The target is the bacterial ATP-dependent Clp protease adaptor ClpS.

Target sequence: MSSDSPTSTVKPPDIKPEVAPPATNILPPFHVILHNDDVNDFGYVVMSLISVTPVREKHAVQITQVAHARGRSLVMTTHKERAELYRDRLRSRHLTATIEPAL

Starting binder: DSEEEERRIRKNTKEVLKIVEKEAKEKGITETREIFFLFLKYLGKVGNSPELYIIGYELFEKFIERLNQ

Backbone model:
């Protein structure tokens, strides 16, 4: 007959009043996006993709073609820290790259 | 005309692949990835069109298959 306790057994920490994150969804995936630019040659973009990411040769050509044709192209989808790594590597090659949440 | 341009691209790419094969042999380059970097360097001297690289990759892939036989 005791009702559910209104008081949590976990005392609020003085640092973070937030509710604990869900156990299964704390690292959402991110898209790495290559944007077209008018500065870099097609071959340079392909070489850069292969040099600084795990993208394979055929896919690198396809990514570059899509960016050229449509203004932007998906390079990969991965967790945030890895997406940031590859975005930064692509930027170090003077390419225009961004990340955005996948969902 | 687009058929003539494709024929020109294939011809120029085959010449690039001859140069690539010679240089790869001279430098002892055997890894496909490194041969591809060399290919991109020389193909870039032919032009910059997307068609050049799409058709170029097709020919490069056949070239690598022949080297591995």
């Amino acid at each position: 007959m005791s009702s559910d306790s209104p008081t949590s057994t976990v005392k609020p920490p003085d640092i973070k009043p937030e509710v604990a994150p869900p156990a299964t969804n704390i690292l959402p995936p991110f898209h790495v996006i290559l944007h077209n630019d008018d500065v870099n040659d097609f071959g340079y973009v392909v070489m850069s993709l292969i040099s600084v990411t795990p993208v394979r040769e055929k896919h690198a050509v396809q990514i570059t073609q899509v960016a050229h044709a449509r203004g932007r192209s998906l390079v990969m989808t991965t967790h945030k820290e890895r997406a940031e790594l590859y975005r930064d590597r692509l930027r170090s090659r003077h390419l225009t790259a961004t990340i955005e949440p996948a969902l | 005309d687009s058929e003539e341009e494709e024929r020109r691209i294939r011809k120029n790419t085959k010449e690039v692949l001859k140069i690539v094969e010679k240089e790869a042999k001279e430098k002892g380059i055997t890894e496909t990835r490194e041969i591809f970097f060399l290919f991109l360097k020389y193909l870039g001297k032919v032009g910059n069109s997307p068609e050049l690289y799409i058709i170029g990759y097709e020919l490069f892939e056949k070239f690598i298959e022949r080297l591995n036989q």

Every structure and outcome here comes from computation, and none has been measured in an experiment.

The starting binder is the first parent, the design a mutant is built from and judged against. F36V/L40A/Y53I shrinks three of its side chains: Phe36, which touches target Val46, Ile50 and Glu57; Leu40, against target Val46 and Met47; and Tyr53, against target Phe42 and Gly43. Predicted binding is far weaker. No reliable binding arrangement emerges, probably because too much nonpolar surface is removed.

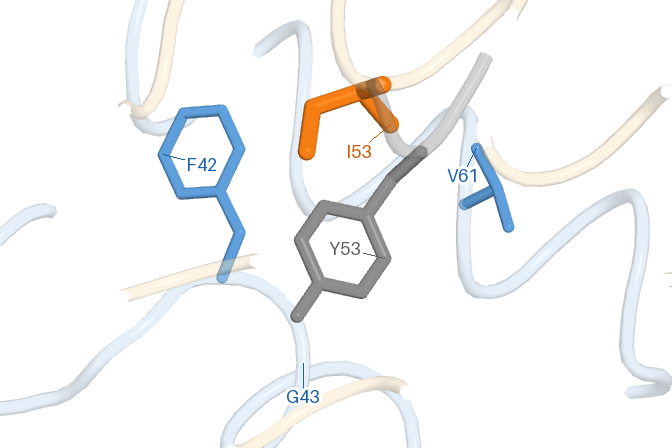
Y53I near target Phe42, Gly43 and Val61, with the old side chain gray, the new one orange and target residues blue. In every panel, a dashed line is a polar contact in that particular model; the text goes by what most predictions agree on, which may be fewer bonds.

S2N/N48S changes Ser2, which has no lasting target contact, and the loop residue Asn48, which touches target Asp41 and hydrogen-bonds to the backbone of target Phe42. The mutant comes out far behind in the prediction. Neither new residue engages the target steadily, suggesting that serine is too short to replace the asparagine.

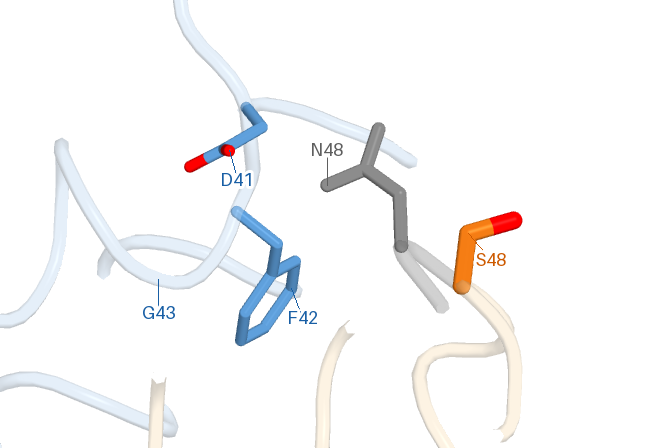
N48S beside target Asp41, Phe42 and Gly43.

In F37L/Y57L/L59E, the outgoing Phe37 touches target Met47 and Ile50, Tyr57 touches target Glu57, Lys58 and Val61, and Leu59 has no steady partner. Predicted binding is essentially unchanged, and the parent stays. The new leucines lose target Met47 and Glu57, and binder Phe36 loses target Val46. Binder Arg33 gains hydrogen bonds to the backbone of target Thr53 and Val55, perhaps compensating.

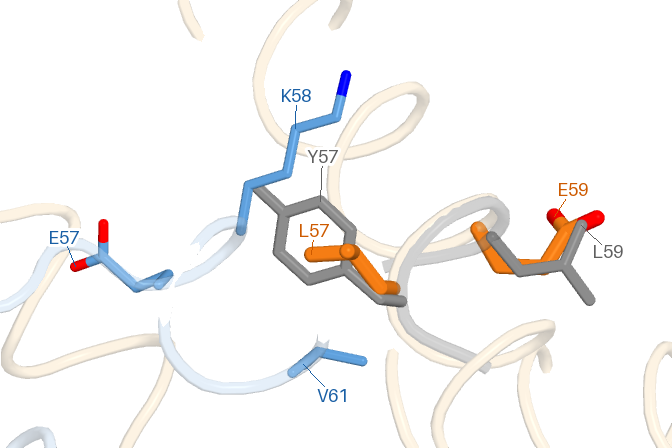
Y57L and L59E, with target Glu57, Lys58 and Val61.

R33K/E34D/I54E replaces Arg33, which touches target Ile50 and hydrogen-bonds to its backbone; Glu34, which makes no steady contact; and Ile54, which rests on target Gln65. The modelled interaction gets weaker. Lys33 keeps the contact without the hydrogen bond, and Glu54 still meets target Gln65. The lost bond or the new charge at 54 could be responsible.

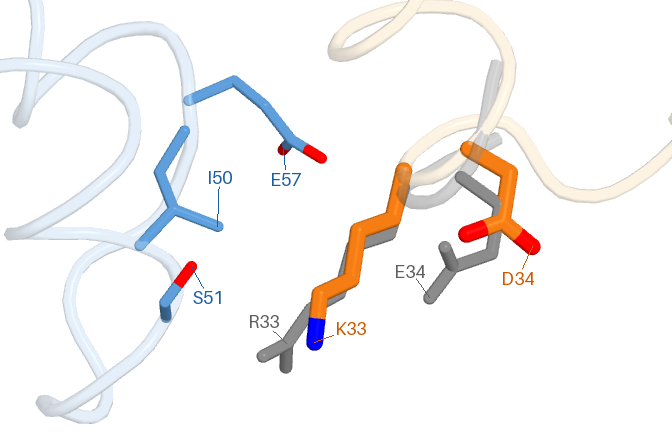
R33K and E34D, with target Ile50, Ser51 and Glu57.

N48S/Y53F removes the asparagine bonded to target Phe42 and the hydroxyl of the tyrosine lying over target Phe42 and Gly43. The pair is predicted to destabilize the complex. Phe53 retains both contacts while Ser48 only grazes the target, again pointing to the loop mutation.

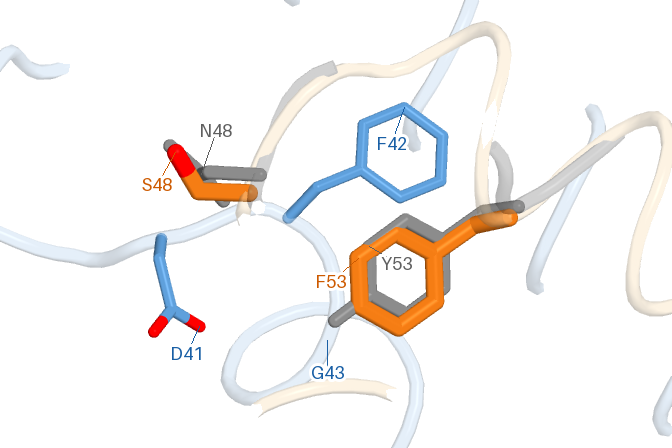
Y53F and N48S near target Asp41, Phe42 and Gly43.

R33N/L40Q alters two residues of the binder's second helix, which touch target Ile50 and target Val46 and Met47, respectively. Predicted binding is much weaker. The binder has no dependable placement, plausibly because glutamine brings a polar amide to a greasy patch and asparagine lacks arginine's reach.

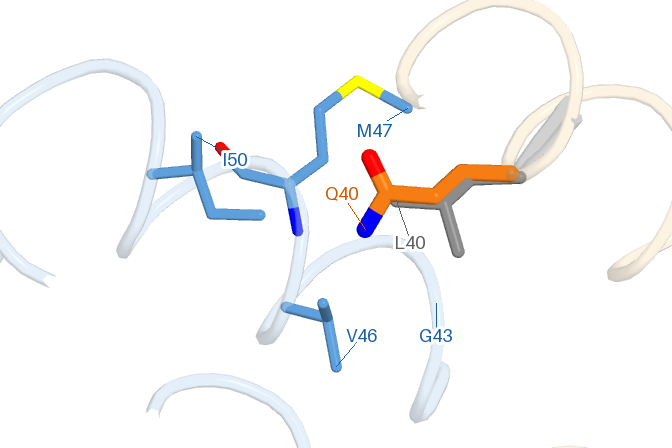
L40Q laid onto the parent's pose, with target Gly43, Val46, Met47 and Ile50.

N48K/P50I replaces Asn48, beside target Asp41 and Phe42, and Pro50, which nestles against target Phe42 and His68. This mutant falls behind in the prediction. Lys48 forms a salt bridge with target Asp41 but lacks the backbone hydrogen bond, while Ile50 keeps proline's partners. An exposed charge pair may be poor repayment for that bond, or proline's rigidity may be missed.

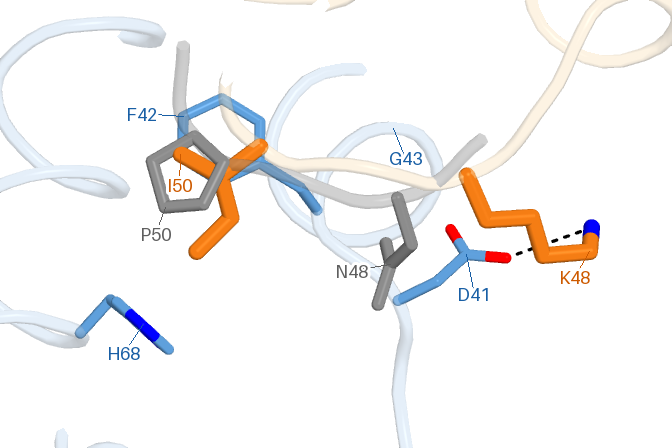
P50I and N48K, with target Asp41, Phe42, Gly43 and His68.

E34D/F36Y shortens the noncontacting Glu34 and adds a hydroxyl to Phe36, the ring against target Val46, Ile50 and Glu57. Predicted binding is stronger, and this mutant becomes the parent. Tyr36 has the same partners, and binder Arg33 loses its hydrogen bond, so the contacts do not explain the gain.

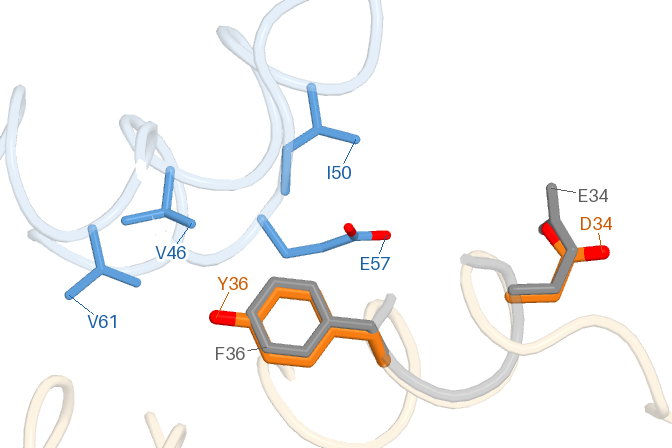
F36Y and E34D, with target Val46, Ile50, Glu57 and Val61.

D1S/N12A/R33K changes two residues without steady target contacts, plus Arg33, which now simply leans on target Ile50. The mutant comes out ahead in the prediction and takes over as parent. Lys33 preserves that contact, and alanine may favor the binder's first helix, though no mutation is isolated. With E34D and R33K both now accepted, I54E looks the likelier culprit in their earlier combination.

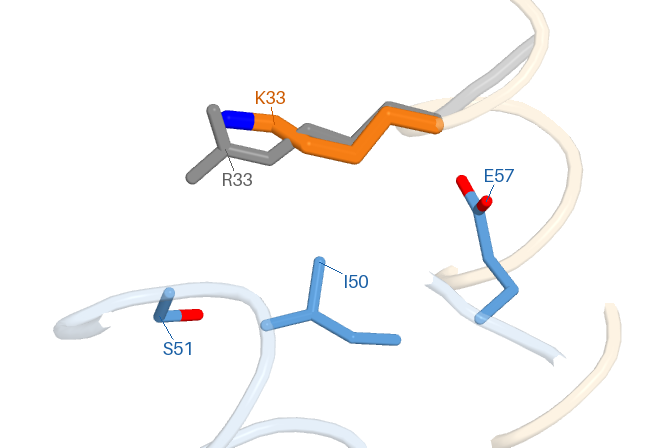
R33K near target Ile50, Ser51 and Glu57.

L40S/I54D/Y57F replaces Leu40, on target Val46 and Met47; Ile54, on target Gln65; and Tyr57, on target Glu57 and Lys58. The modelled interaction gets far weaker. No trustworthy complex forms, likely because two hydrophobic contact residues become small and polar.

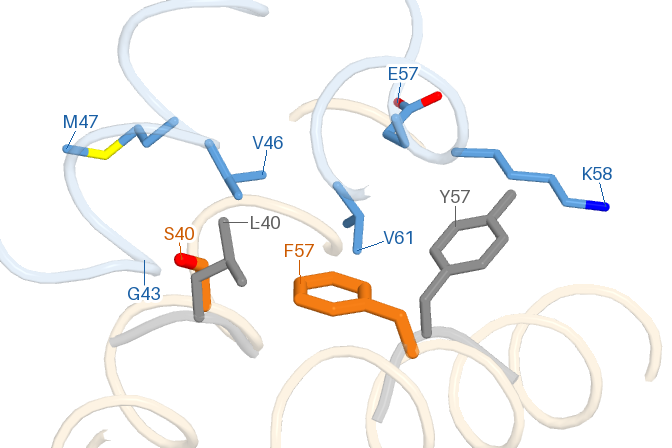
Y57F and L40S laid onto the parent's pose, with target Gly43, Val46, Met47, Glu57, Lys58 and Val61.

N48R/Y53Q exchanges both binder residues that flank target Phe42 along with target Asp41 or Gly43. It is predicted to destabilize the complex severely. The binder's position becomes uncertain. Arginine could in principle pair with target Asp41, but the asparagine's hydrogen bond and the tyrosine's flat ring are probably hard to replace.

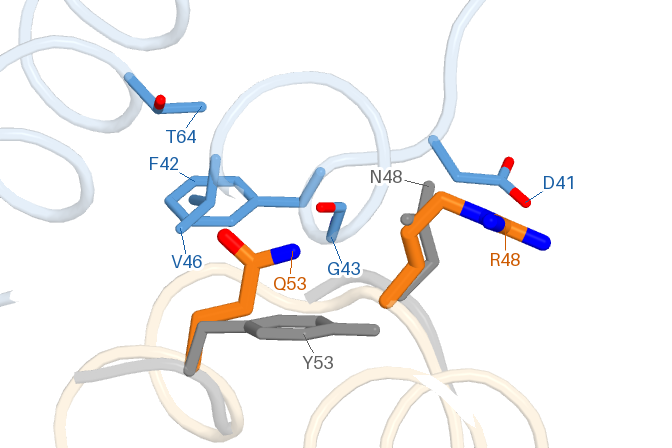
Y53Q and N48R laid onto the parent's pose, with target Asp41, Phe42, Gly43, Val46 and Thr64.

Y36G/P50K removes the ring touching target Val46, Ile50 and Glu57 and the proline touching target Phe42 and His68. Predicted binding is much weaker. No convincing arrangement remains. Glycine would leave a gap and loosen the helix, while lysine brings charge to an aromatic surface.

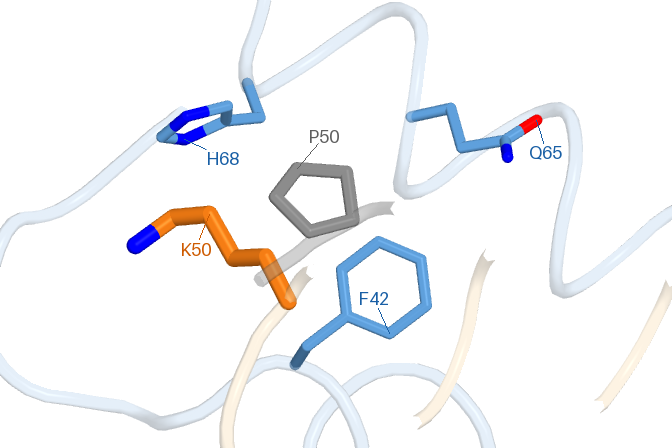
P50K near target Phe42, Gln65 and His68.

K33R/Y53L restores arginine beside target Ile50 and replaces the tyrosine over target Phe42 and Gly43. The mutant lands far behind in the prediction. Its placement is unreliable. Since arginine served in earlier parents, leucine is the main suspect: glycine has no side chain, leaving a shallow surface that a flat ring may cover better.

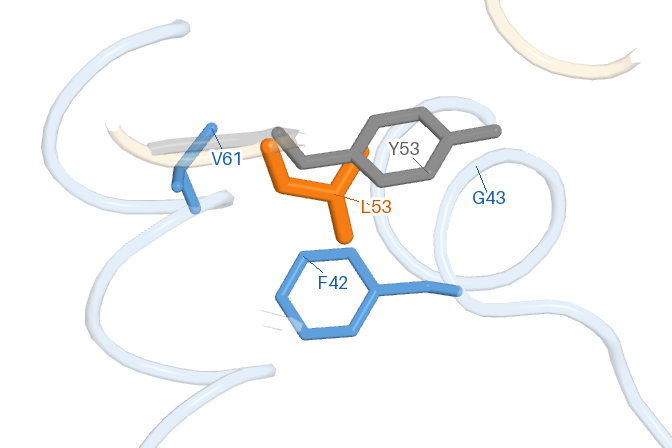
Y53L laid onto the parent's pose, with target Phe42, Gly43 and Val61.

F37M/P50I changes Phe37, against target Met47 and Ile50, and Pro50, against target Phe42 and His68. The modelled interaction weakens greatly. Both replacements keep those partners, and binder Lys33 even gains hydrogen bonds to target Ile50 and Glu57, so contacts do not explain the drop. Both mutants carrying P50I lose ground, hinting that proline helps shape the start of the binder's third helix.

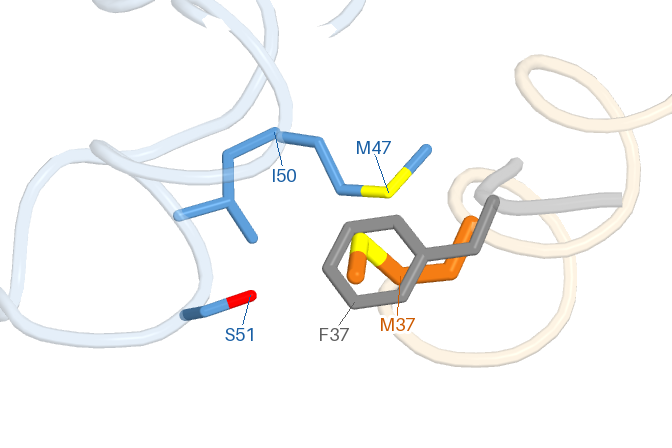
F37M beside target Met47, Ile50 and Ser51.

F37A/N48D trims the ring on target Met47 and Ile50 and makes the asparagine beside target Asp41 acidic. Predicted binding is far weaker. The binder finds no well-defined position. Alanine probably leaves a hollow, while aspartate cannot donate a side-chain hydrogen bond and may repel target Asp41.

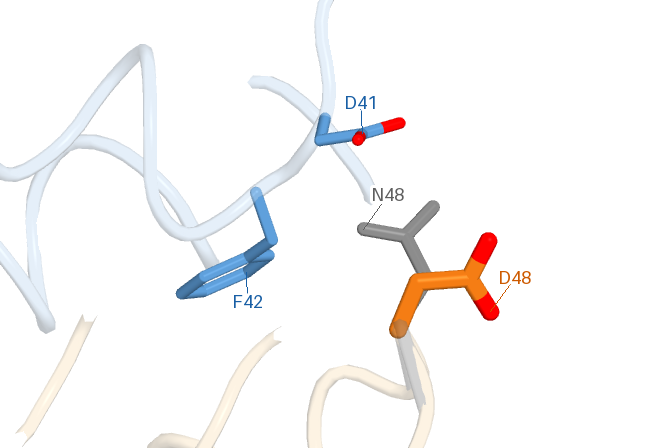
N48D laid onto the parent's pose, with target Asp41 and Phe42.

Y36F/I54V removes the hydroxyl from the ring against target Val46, Ile50 and Glu57 and shortens the isoleucine on target Gln65. The pair is predicted to stabilize the complex and is carried forward. Both residues keep their partners, leaving the cause unclear. Valine may fit more comfortably, and the hydroxyl at 36 appears dispensable.

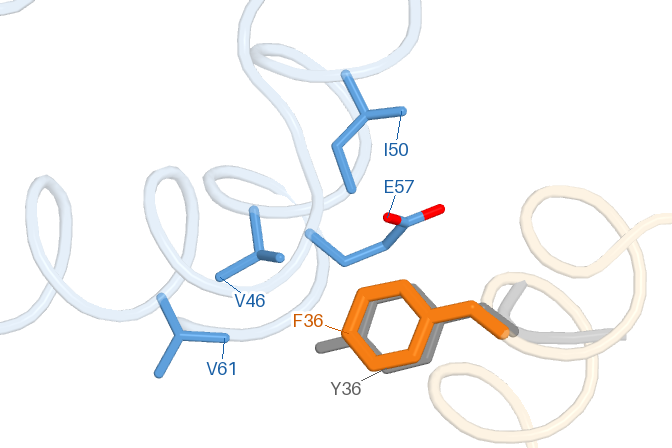
Y36F with target Val46, Ile50, Glu57 and Val61.

K33A/Y53R replaces Lys33, on target Ile50, and Tyr53, on target Phe42 and Gly43. The modelled interaction gets much weaker, and the parent stays. No credible complex results, plausibly because alanine shortens the reach at 33 and arginine puts a flexible, charged chain where a ring lay.

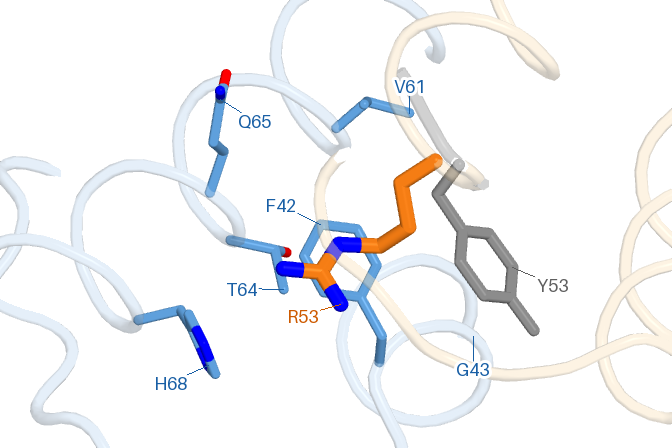
Y53R laid onto the parent's pose, with target Phe42, Gly43, Val61, Thr64, Gln65 and His68.

The best design overall differs from the start by D1S/N12A/R33K/E34D/I54V. Its predicted binding is far stronger, and its interface is modelled with confidence.

Final binder: SSEEEERRIRKATKEVLKIVEKEAKEKGITETKDIFFLFLKYLGKVGNSPELYVIGYELFEKFIERLNQ

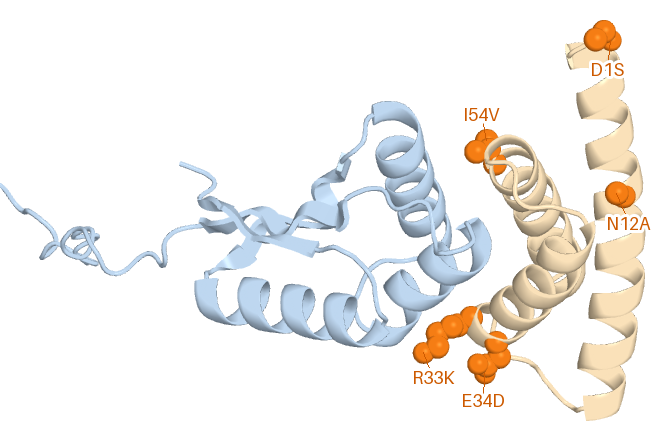
The final complex, with the target pale blue, the binder pale orange and side chains that differ from the start as orange spheres.

Because mutations came in groups, the lessons for individual positions are inferences. On the binder's second helix, the predictions favor substantial hydrophobic side chains over target Val46, Met47 and Ile50: phenylalanine or tyrosine at 36, phenylalanine at 37 and leucine at 40. A long lysine or arginine at 33 also reaches target Ile50. Around target Phe42, they favor Asn48 for its backbone hydrogen bond, Pro50 beside target His68, and an aromatic ring at 53 over target Gly43. Binder position 54 suits valine or isoleucine against target Gln65, and Tyr57 covers target Glu57 and Lys58. Leucine at 37 and 57 is tolerated in one combination.

The predictions disfavor small or polar residues at binder positions 36 and 40, alanine at 37, acids at 54, nonaromatic residues at 53, and every replacement tried for Asn48 or Pro50, even one that adds a salt bridge.